Client: How does a nanobody grip a mostly helical surface where oily and aromatic side chains sit among charged ones? It has to cover the former without stranding the latter away from water. My target is an integrase SAM-like N-terminal domain-containing protein from Gammaproteobacteria.

The target sequence: MDITEALEQSQPGLVGRVNTAIQKHQLNQRAEQTYLHWISRFVLFHELKDPQDLETDDRQLFLTYLKDRIQLSRARLNQASQALTFFYEDVLEKTEAEQIVAA

The starting nanobody: EVQLVESGGGLVQPGGSLTLSCAASGFTAKDRFDAWYRQAPGKKRELVAYIFGDKYEFYMKSVKGRFTISRDNAKNSVYLQMNSLRAEDTAVYYCAALSLFELDEYWGQGTLVTVSS

Folding the sequences together gives this model.
Amino acid sequence: MDITEALEQSQPGLVGRVNTAIQKHQLNQRAEQTYLHWISRFVLFHELKDPQDLETDDRQLFLTYLKDRIQLSRARLNQASQALTFFYEDVLEKTEAEQIVAA
Amino acid sequence: EVQLVESGGGLVQPGGSLTLSCAASGFTAKDRFDAWYRQAPGKKRELVAYIFGDKYEFYMKSVKGRFTISRDNAKNSVYLQMNSLRAEDTAVYYCAALSLFELDEYWGQGTLVTVSS
Repeated sequence: MDITEALEQSQPGLVGRVNTAIQKHQLNQRAEQTYLHWISRFVLFHELKDPQDLETDDRQLFLTYLKDRIQLSRARLNQASQALTFFYEDVLEKTEAEQIVAA
Repeated sequence: EVQLVESGGGLVQPGGSLTLSCAASGFTAKDRFDAWYRQAPGKKRELVAYIFGDKYEFYMKSVKGRFTISRDNAKNSVYLQMNSLRAEDTAVYYCAALSLFELDEYWGQGTLVTVSS
């Protein structure tokens, strides 16, 4: 069961952009589901704000919450971090430099 | 084994009220998202509201001020109080639970809400 509707509410068309990036990078089904799950939770965590408008600190806030409050394993934290890197670099096409400039 | 069981759907007149319930079993994590989604005939499923633990609630614009989501941790249940119902609220409503500790997501079977004269 896929709960990517949160993505669509945060930015209309975002689900399509994610799917396009998944196909472009030839992610297998397991990686696809893992990335969609972490990306959806990230957007829900930030109250459905448009992720294009979030900054590096907002991404770090989520990862720190997973580490400190949820106490995820290192492997799960790496998984979440990889999903967010894919999201920002390959779906939203923002790099650290681009995010800084947009401020 | 995790189960989400929805109840409370039915037929109601415009301006009326309904309370949807979602009872969870086998799922006890507190730092989770509990959400209500809906899908009207011929439309995409849309997120209606969610609650994150005891921290905050979110509502889509069209239901804000009319719907209230709540969670009762003792009963492991989530509720959607729907007031001032309109014809456009007619849909199958689904509850969902998403854990931050694991990548699990769980869905109920759906309950039909019909708002009609």

Consultant: Every structure and binding outcome here is computed, not measured. Numbering runs sequentially along each chain, with no antibody scheme. Each round alters the working design, meaning the best so far.

Client: Sort K55->W into one of three bins: stronger binder, weaker binder, or no change.

Consultant: A much weaker binder, by prediction. This CDR2 lysine lies against the target's Y65, near the like-charged R69. Tryptophan removes that repulsion, yet the nanobody can no longer be placed reliably. The rigid ring may not fit where a flexible chain does.

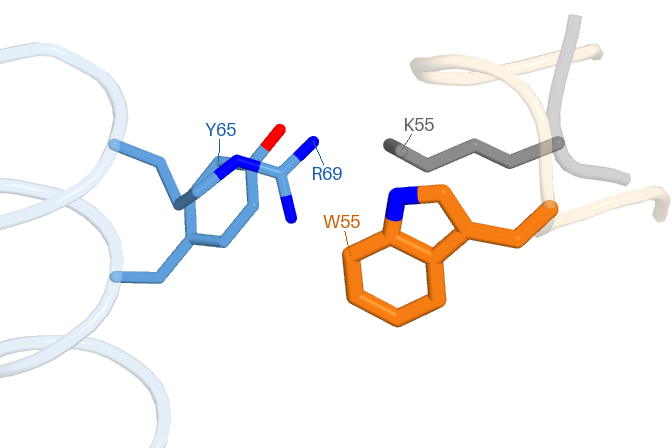
K55->W beside target Y65 and R69, with the old side chain gray, the new one orange and target residues blue. These views use one predicted model apiece and draw its polar contacts as dashes; only those that persist from model to model count as bonds in the text.

Client: If we introduce L98->Q + E105->F, should we expect the binder to improve?

Consultant: No, expect a large decline. In CDR3, L98 touches target I3 and R41, while E105 rests on I3 and hydrogen-bonds to its backbone. One change makes a greasy contact polar, and the other removes a hydrogen-bonding group. No dependable complex emerges, and this round cannot divide the blame.

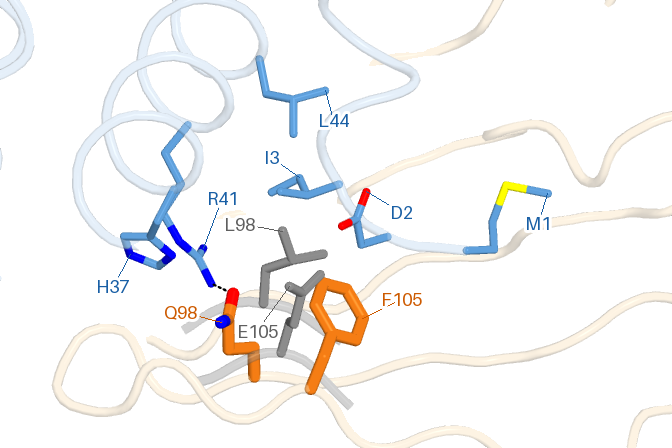
L98->Q + E105->F with target M1, I3, R41 and L44.

Client: If you try S99->Y, what outcome for binding do you anticipate?

Consultant: A steep predicted decline. S99 in CDR3 makes a backbone hydrogen bond to target R41. Tyrosine could in principle keep that, but the binding arrangement becomes uncertain. Perhaps the loop needs a small residue to hold its shape.

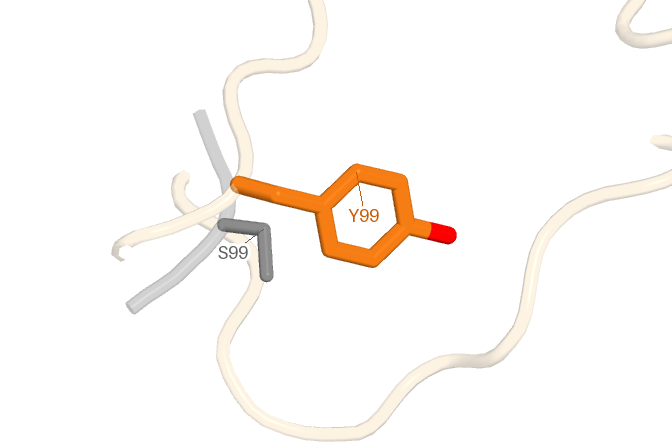
S99->Y, with no target residue near enough to draw.

Client: Which bin for Y50->H: stronger, weaker, or no change?

Consultant: Far weaker, as modelled. Y50 in CDR2 lies against target L44 and L48 and hydrogen-bonds to the L44 backbone. Histidine is shorter and more polar, so it probably cannot both cover the leucines and reach the backbone. Its own contacts are too uncertain to describe.

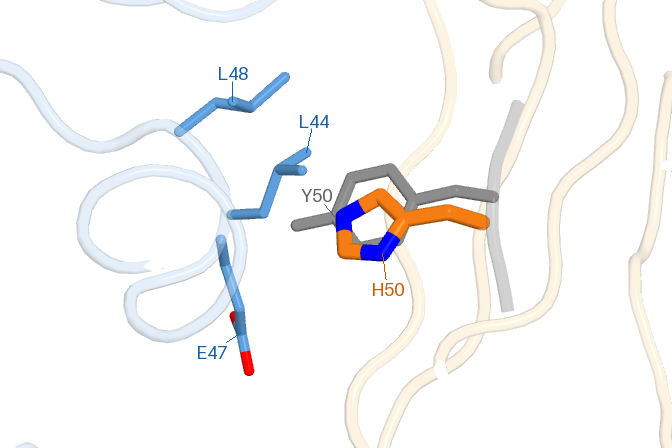
Y50->H with target L44, E47 and L48.

Client: Should we expect L100->H to improve the binder?

Consultant: No, expect a sharp decline. This CDR3 leucine nestles among target R41, F62, Y65, L66 and I70, a largely hydrophobic pocket. Histidine gives no trustworthy placement, plausibly because burying its polar nitrogens there is costly.

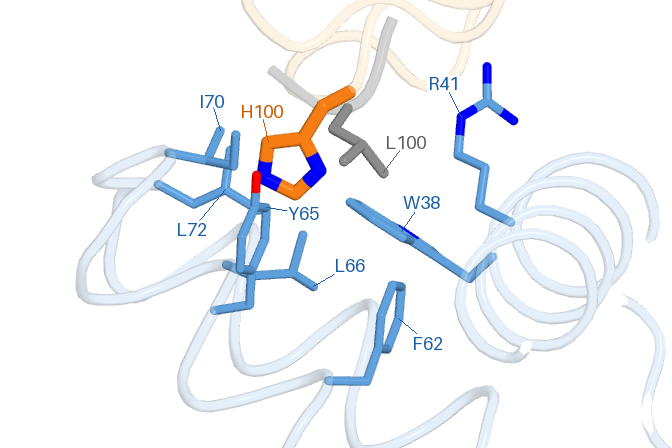
L100->H laid onto the earlier design's pose, among target R41, F62, Y65, L66 and I70.

Client: What do you anticipate from F33->Q?

Consultant: A large drop in predicted binding. F33 in CDR1 covers target L44 and F45. With glutamine the model settles on no clear complex, which suggests that an amide is a poor substitute for a ring on this oily patch.

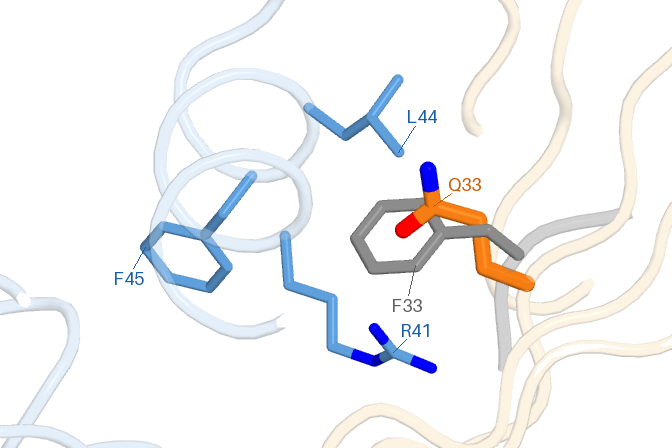
F33->Q superimposed on the earlier design's pose, with target R41, L44 and F45.

Client: How would you sort F58->Y: stronger, weaker, or unchanged?

Consultant: Weaker, in the prediction. Either ring at this CDR2 position touches target L48. Elsewhere, though, binder L47 loses its backbone hydrogen bond to target Q9, and binder L100 and E105 stop packing against target F62 and I3, respectively. The added hydroxyl may nudge the whole nanobody.

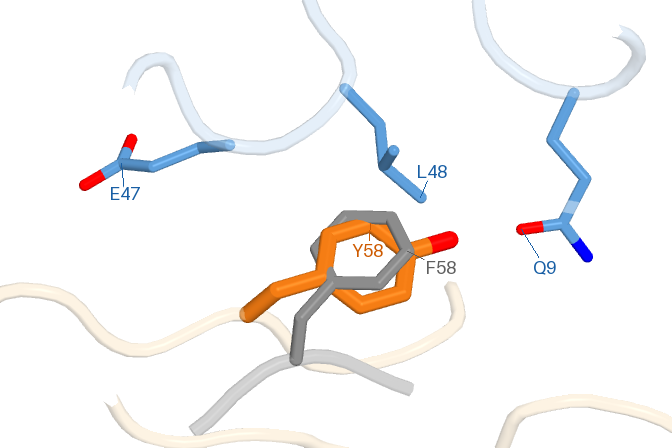
F58->Y with target Q9, E47 and L48.

Client: If we introduce L100->V, should binding improve?

Consultant: No, expect a decline. Valine keeps the hydrophobic character, but no convincing bound arrangement appears. It probably falls short of target F62 and L66, which leucine reaches. Taken with histidine, this suggests the pocket needs both reach and a nonpolar surface.

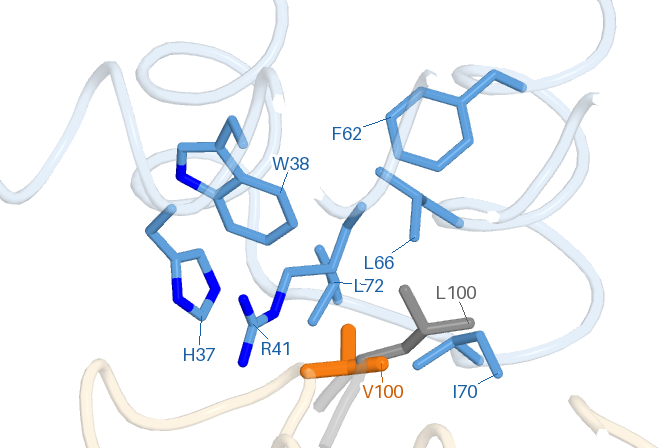
L100->V with target W38, R41, F62, L66 and I70.

Client: What outcome would you anticipate for Y50->E?

Consultant: A large computed decline, with no reliable picture of the complex. Glutamate would put a charge against target L44 and L48, and it cannot ordinarily donate a hydrogen bond as tyrosine does. Both replacements here point to the value of a long aromatic side chain tipped with a hydroxyl.

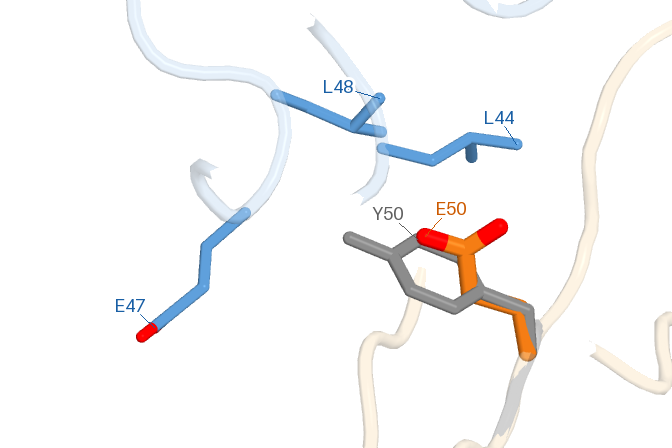
Y50->E laid onto the earlier design's pose, beside target L44, E47 and L48.

Client: Stronger, weaker, or no change for S99->F?

Consultant: Predicted to be much weaker. The placement is too doubtful to tell whether the backbone bond to target R41 survives. Since phenylalanine fares like tyrosine, ring bulk or the loss of serine itself is a likelier cause than tyrosine's hydroxyl.

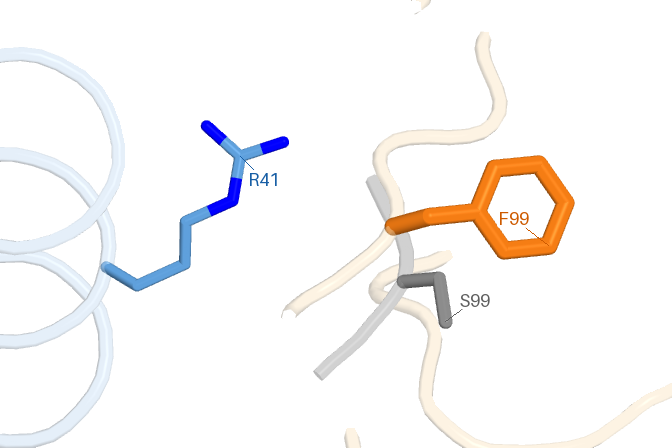
S99->F with target R41.

Client: Should we expect an improvement from L98->Q alone?

Consultant: No, expect a large decline, again without a well-defined complex. Leucine's nonpolar contact with target I3 and R41 seems hard to replace with an amide. This change could account for the earlier paired result, leaving the effect of E105->F unknown. The starting nanobody remains the working design.

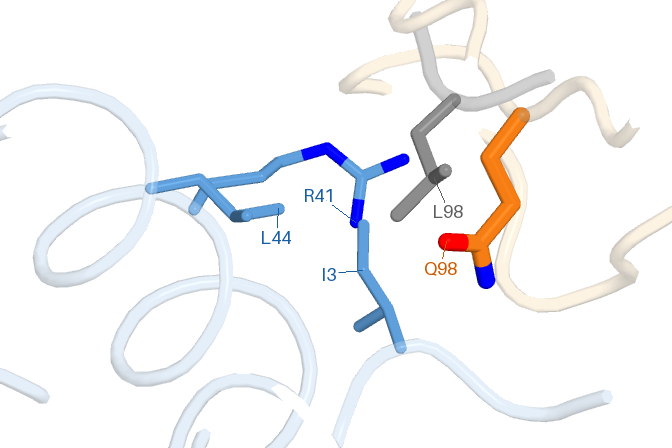
L98->Q with target I3, R41 and L44.

Client: If you try F58->V, what do you anticipate?

Consultant: A predicted improvement, and it becomes the working design. Valine keeps the contact with target L48 and adds E47. Binder L47 moves its backbone hydrogen bond from target Q9 to E5, and binder E102 gains a salt bridge to target R76. Given the tyrosine result, I infer that a smaller side chain here lets the nanobody seat better.

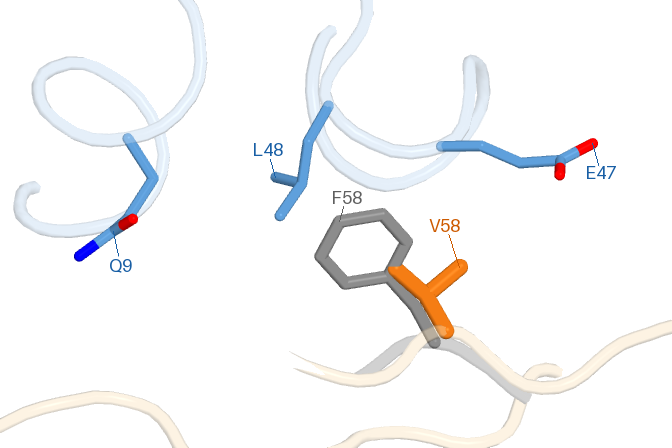
F58->V with target Q9, E47 and L48.

Client: Sort E102->T + L103->W: stronger, weaker, or no change.

Consultant: Stronger, as modelled, so both CDR3 changes carry forward. T102 gives up the salt bridge and only grazes target H37, R41 and R76. L103 lies against target H37, W38 and R41, with backbone hydrogen bonds to H37 and R41, whereas W103 rests along Q33, T34 and H37.

Elsewhere, binder Y59 gains a backbone hydrogen bond to target Q9, and binder M60 meets target E5 and A6. Binder L47 loses its bond to E5, and binder K55 is no longer close to target R69. The broad indole may suit that helix face, but neither change can be credited alone.

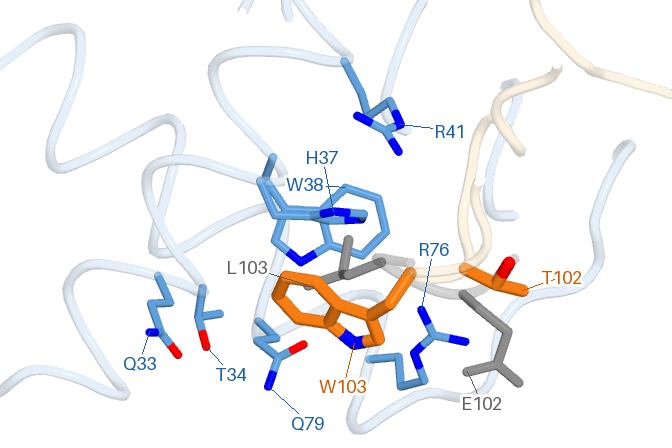
E102->T + L103->W with target Q33, T34, H37, W38, R41 and R76.

Client: If we introduce Y56->R, should the binder improve?

Consultant: No, expect a large decline. Y56 in CDR2 hydrogen-bonds to the target's F45 backbone and leans on E47. Arginine keeps that bond, touches F45 and forms a salt bridge with E47. However, binder D31 stops packing against target Y65, and binder Y59 and M60 lose target Q9 and E5, respectively. The local contacts do not explain the drop, though an exposed salt bridge may be worth too little to offset those losses. Tyrosine stays.

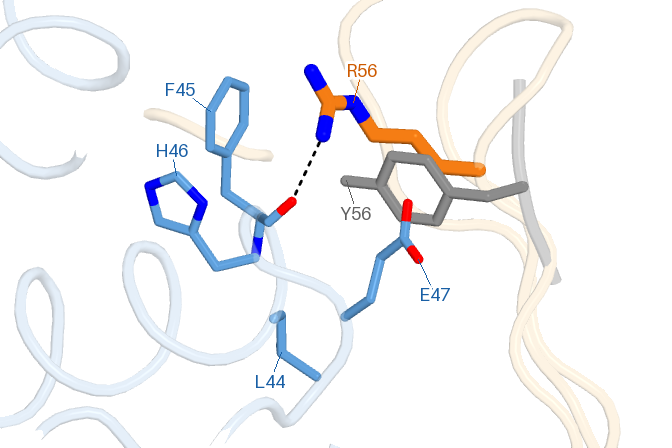
Y56->R with target L44, F45, H46 and E47.

Client: What outcome do you anticipate for F52->L + L98->M?

Consultant: A steep decline in modelled binding. In CDR2, F52 spans target F45 and Y65, while leucine reaches only F45. L98 touches target M1 in the working design, whereas methionine merely brushes R41 and L44. Binder F33 also loses target F45, and binder Y59 its bond to target Q9, although a like-charge pairing of binder E46 with target E5 disappears. Looser hydrophobic packing is a plausible cause, but the two changes cannot be separated, and neither is kept.

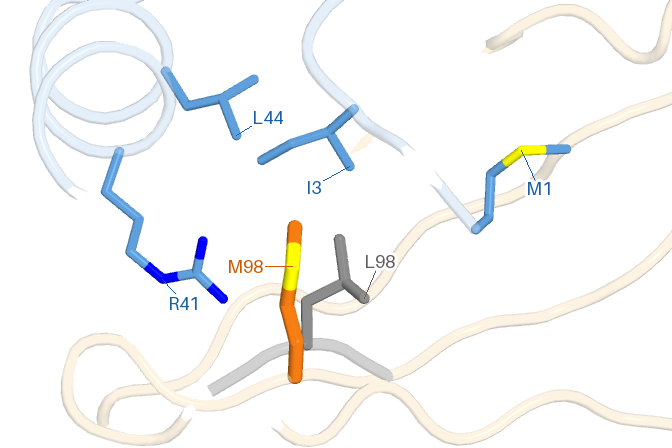
L98->M with target M1, I3, R41 and L44.

Client: Into which bin does G53->D go: stronger, weaker, or unchanged?

Consultant: Much weaker, by prediction, so glycine stays. This CDR2 residue has no steady contact with the target, and the variant has no dependable placement, so contacts offer no explanation. The loop may need glycine's backbone freedom.

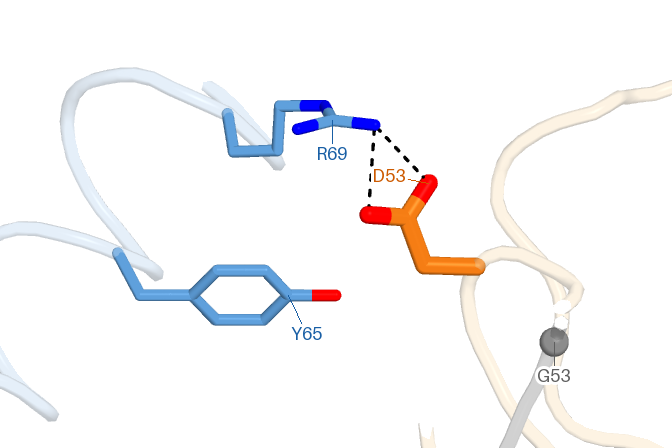
G53->D with target Y65 and R69.

Client: If we introduce E105->N, should we expect the binder to improve?

Consultant: Yes, improvement is expected, and the change is kept. In the working design, E105 touches target M1 and hydrogen-bonds to its backbone. Asparagine instead rests on target I3 and hydrogen-bonds to R41. In the framework, Y37 gains contact with target E5, while R45 meets target M1 and bonds to the D2 backbone. Binder E46 is no longer near the like-charged target E5, though binder Y59 and M60 let go of Q9 and E5. A shorter, neutral side chain may fit better beside the target's acidic N-terminal stretch.

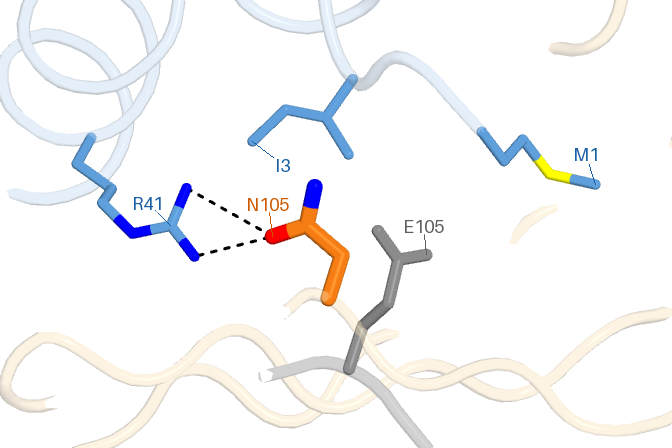
E105->N with target M1, I3 and R41.

Client: Which design comes out best overall?

Consultant: The one carrying F58->V + E102->T + L103->W + E105->N. It is predicted to bind far better than the start, and its interface is modelled with confidence.

Its sequence: EVQLVESGGGLVQPGGSLTLSCAASGFTAKDRFDAWYRQAPGKKRELVAYIFGDKYEVYMKSVKGRFTISRDNAKNSVYLQMNSLRAEDTAVYYCAALSLFTWDNYWGQGTLVTVSS

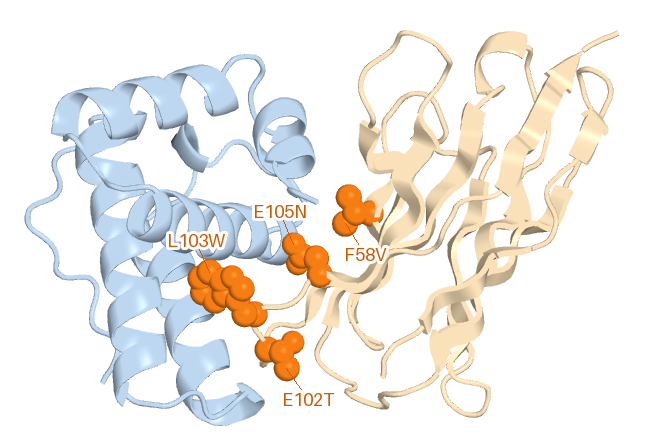
The whole final complex, with the target pale blue, the binder pale orange and side chains that differ from the start as orange spheres.

Client: So what does this target want from a binder?

Consultant: The predictions favor aromatic cover for the patch formed by target L44, F45, L48 and Y65, supplied by binder F33, Y50 and F52, with Y50 and Y56 hydrogen-bonding to the target's backbone. In CDR3, they favor leucine at 100 for the pocket around target F62, L66 and I70, leucine at 98 near target I3, and a small serine at 99 whose backbone bonds to target R41.

Around that core, they favor a compact valine at binder position 58, a neutral asparagine at 105, and tryptophan at 103 with threonine at 102, supported only as a pair. They argue against more polar replacements at 33, 50, 98 and 100, a shorter chain at 100, aromatic bulk at 55, 58 or 99, and aspartate in place of G53. They also warn against judging by charge alone: arginine at 56 adds a salt bridge and tryptophan at 55 removes a repulsive charge, yet both greatly weaken predicted binding.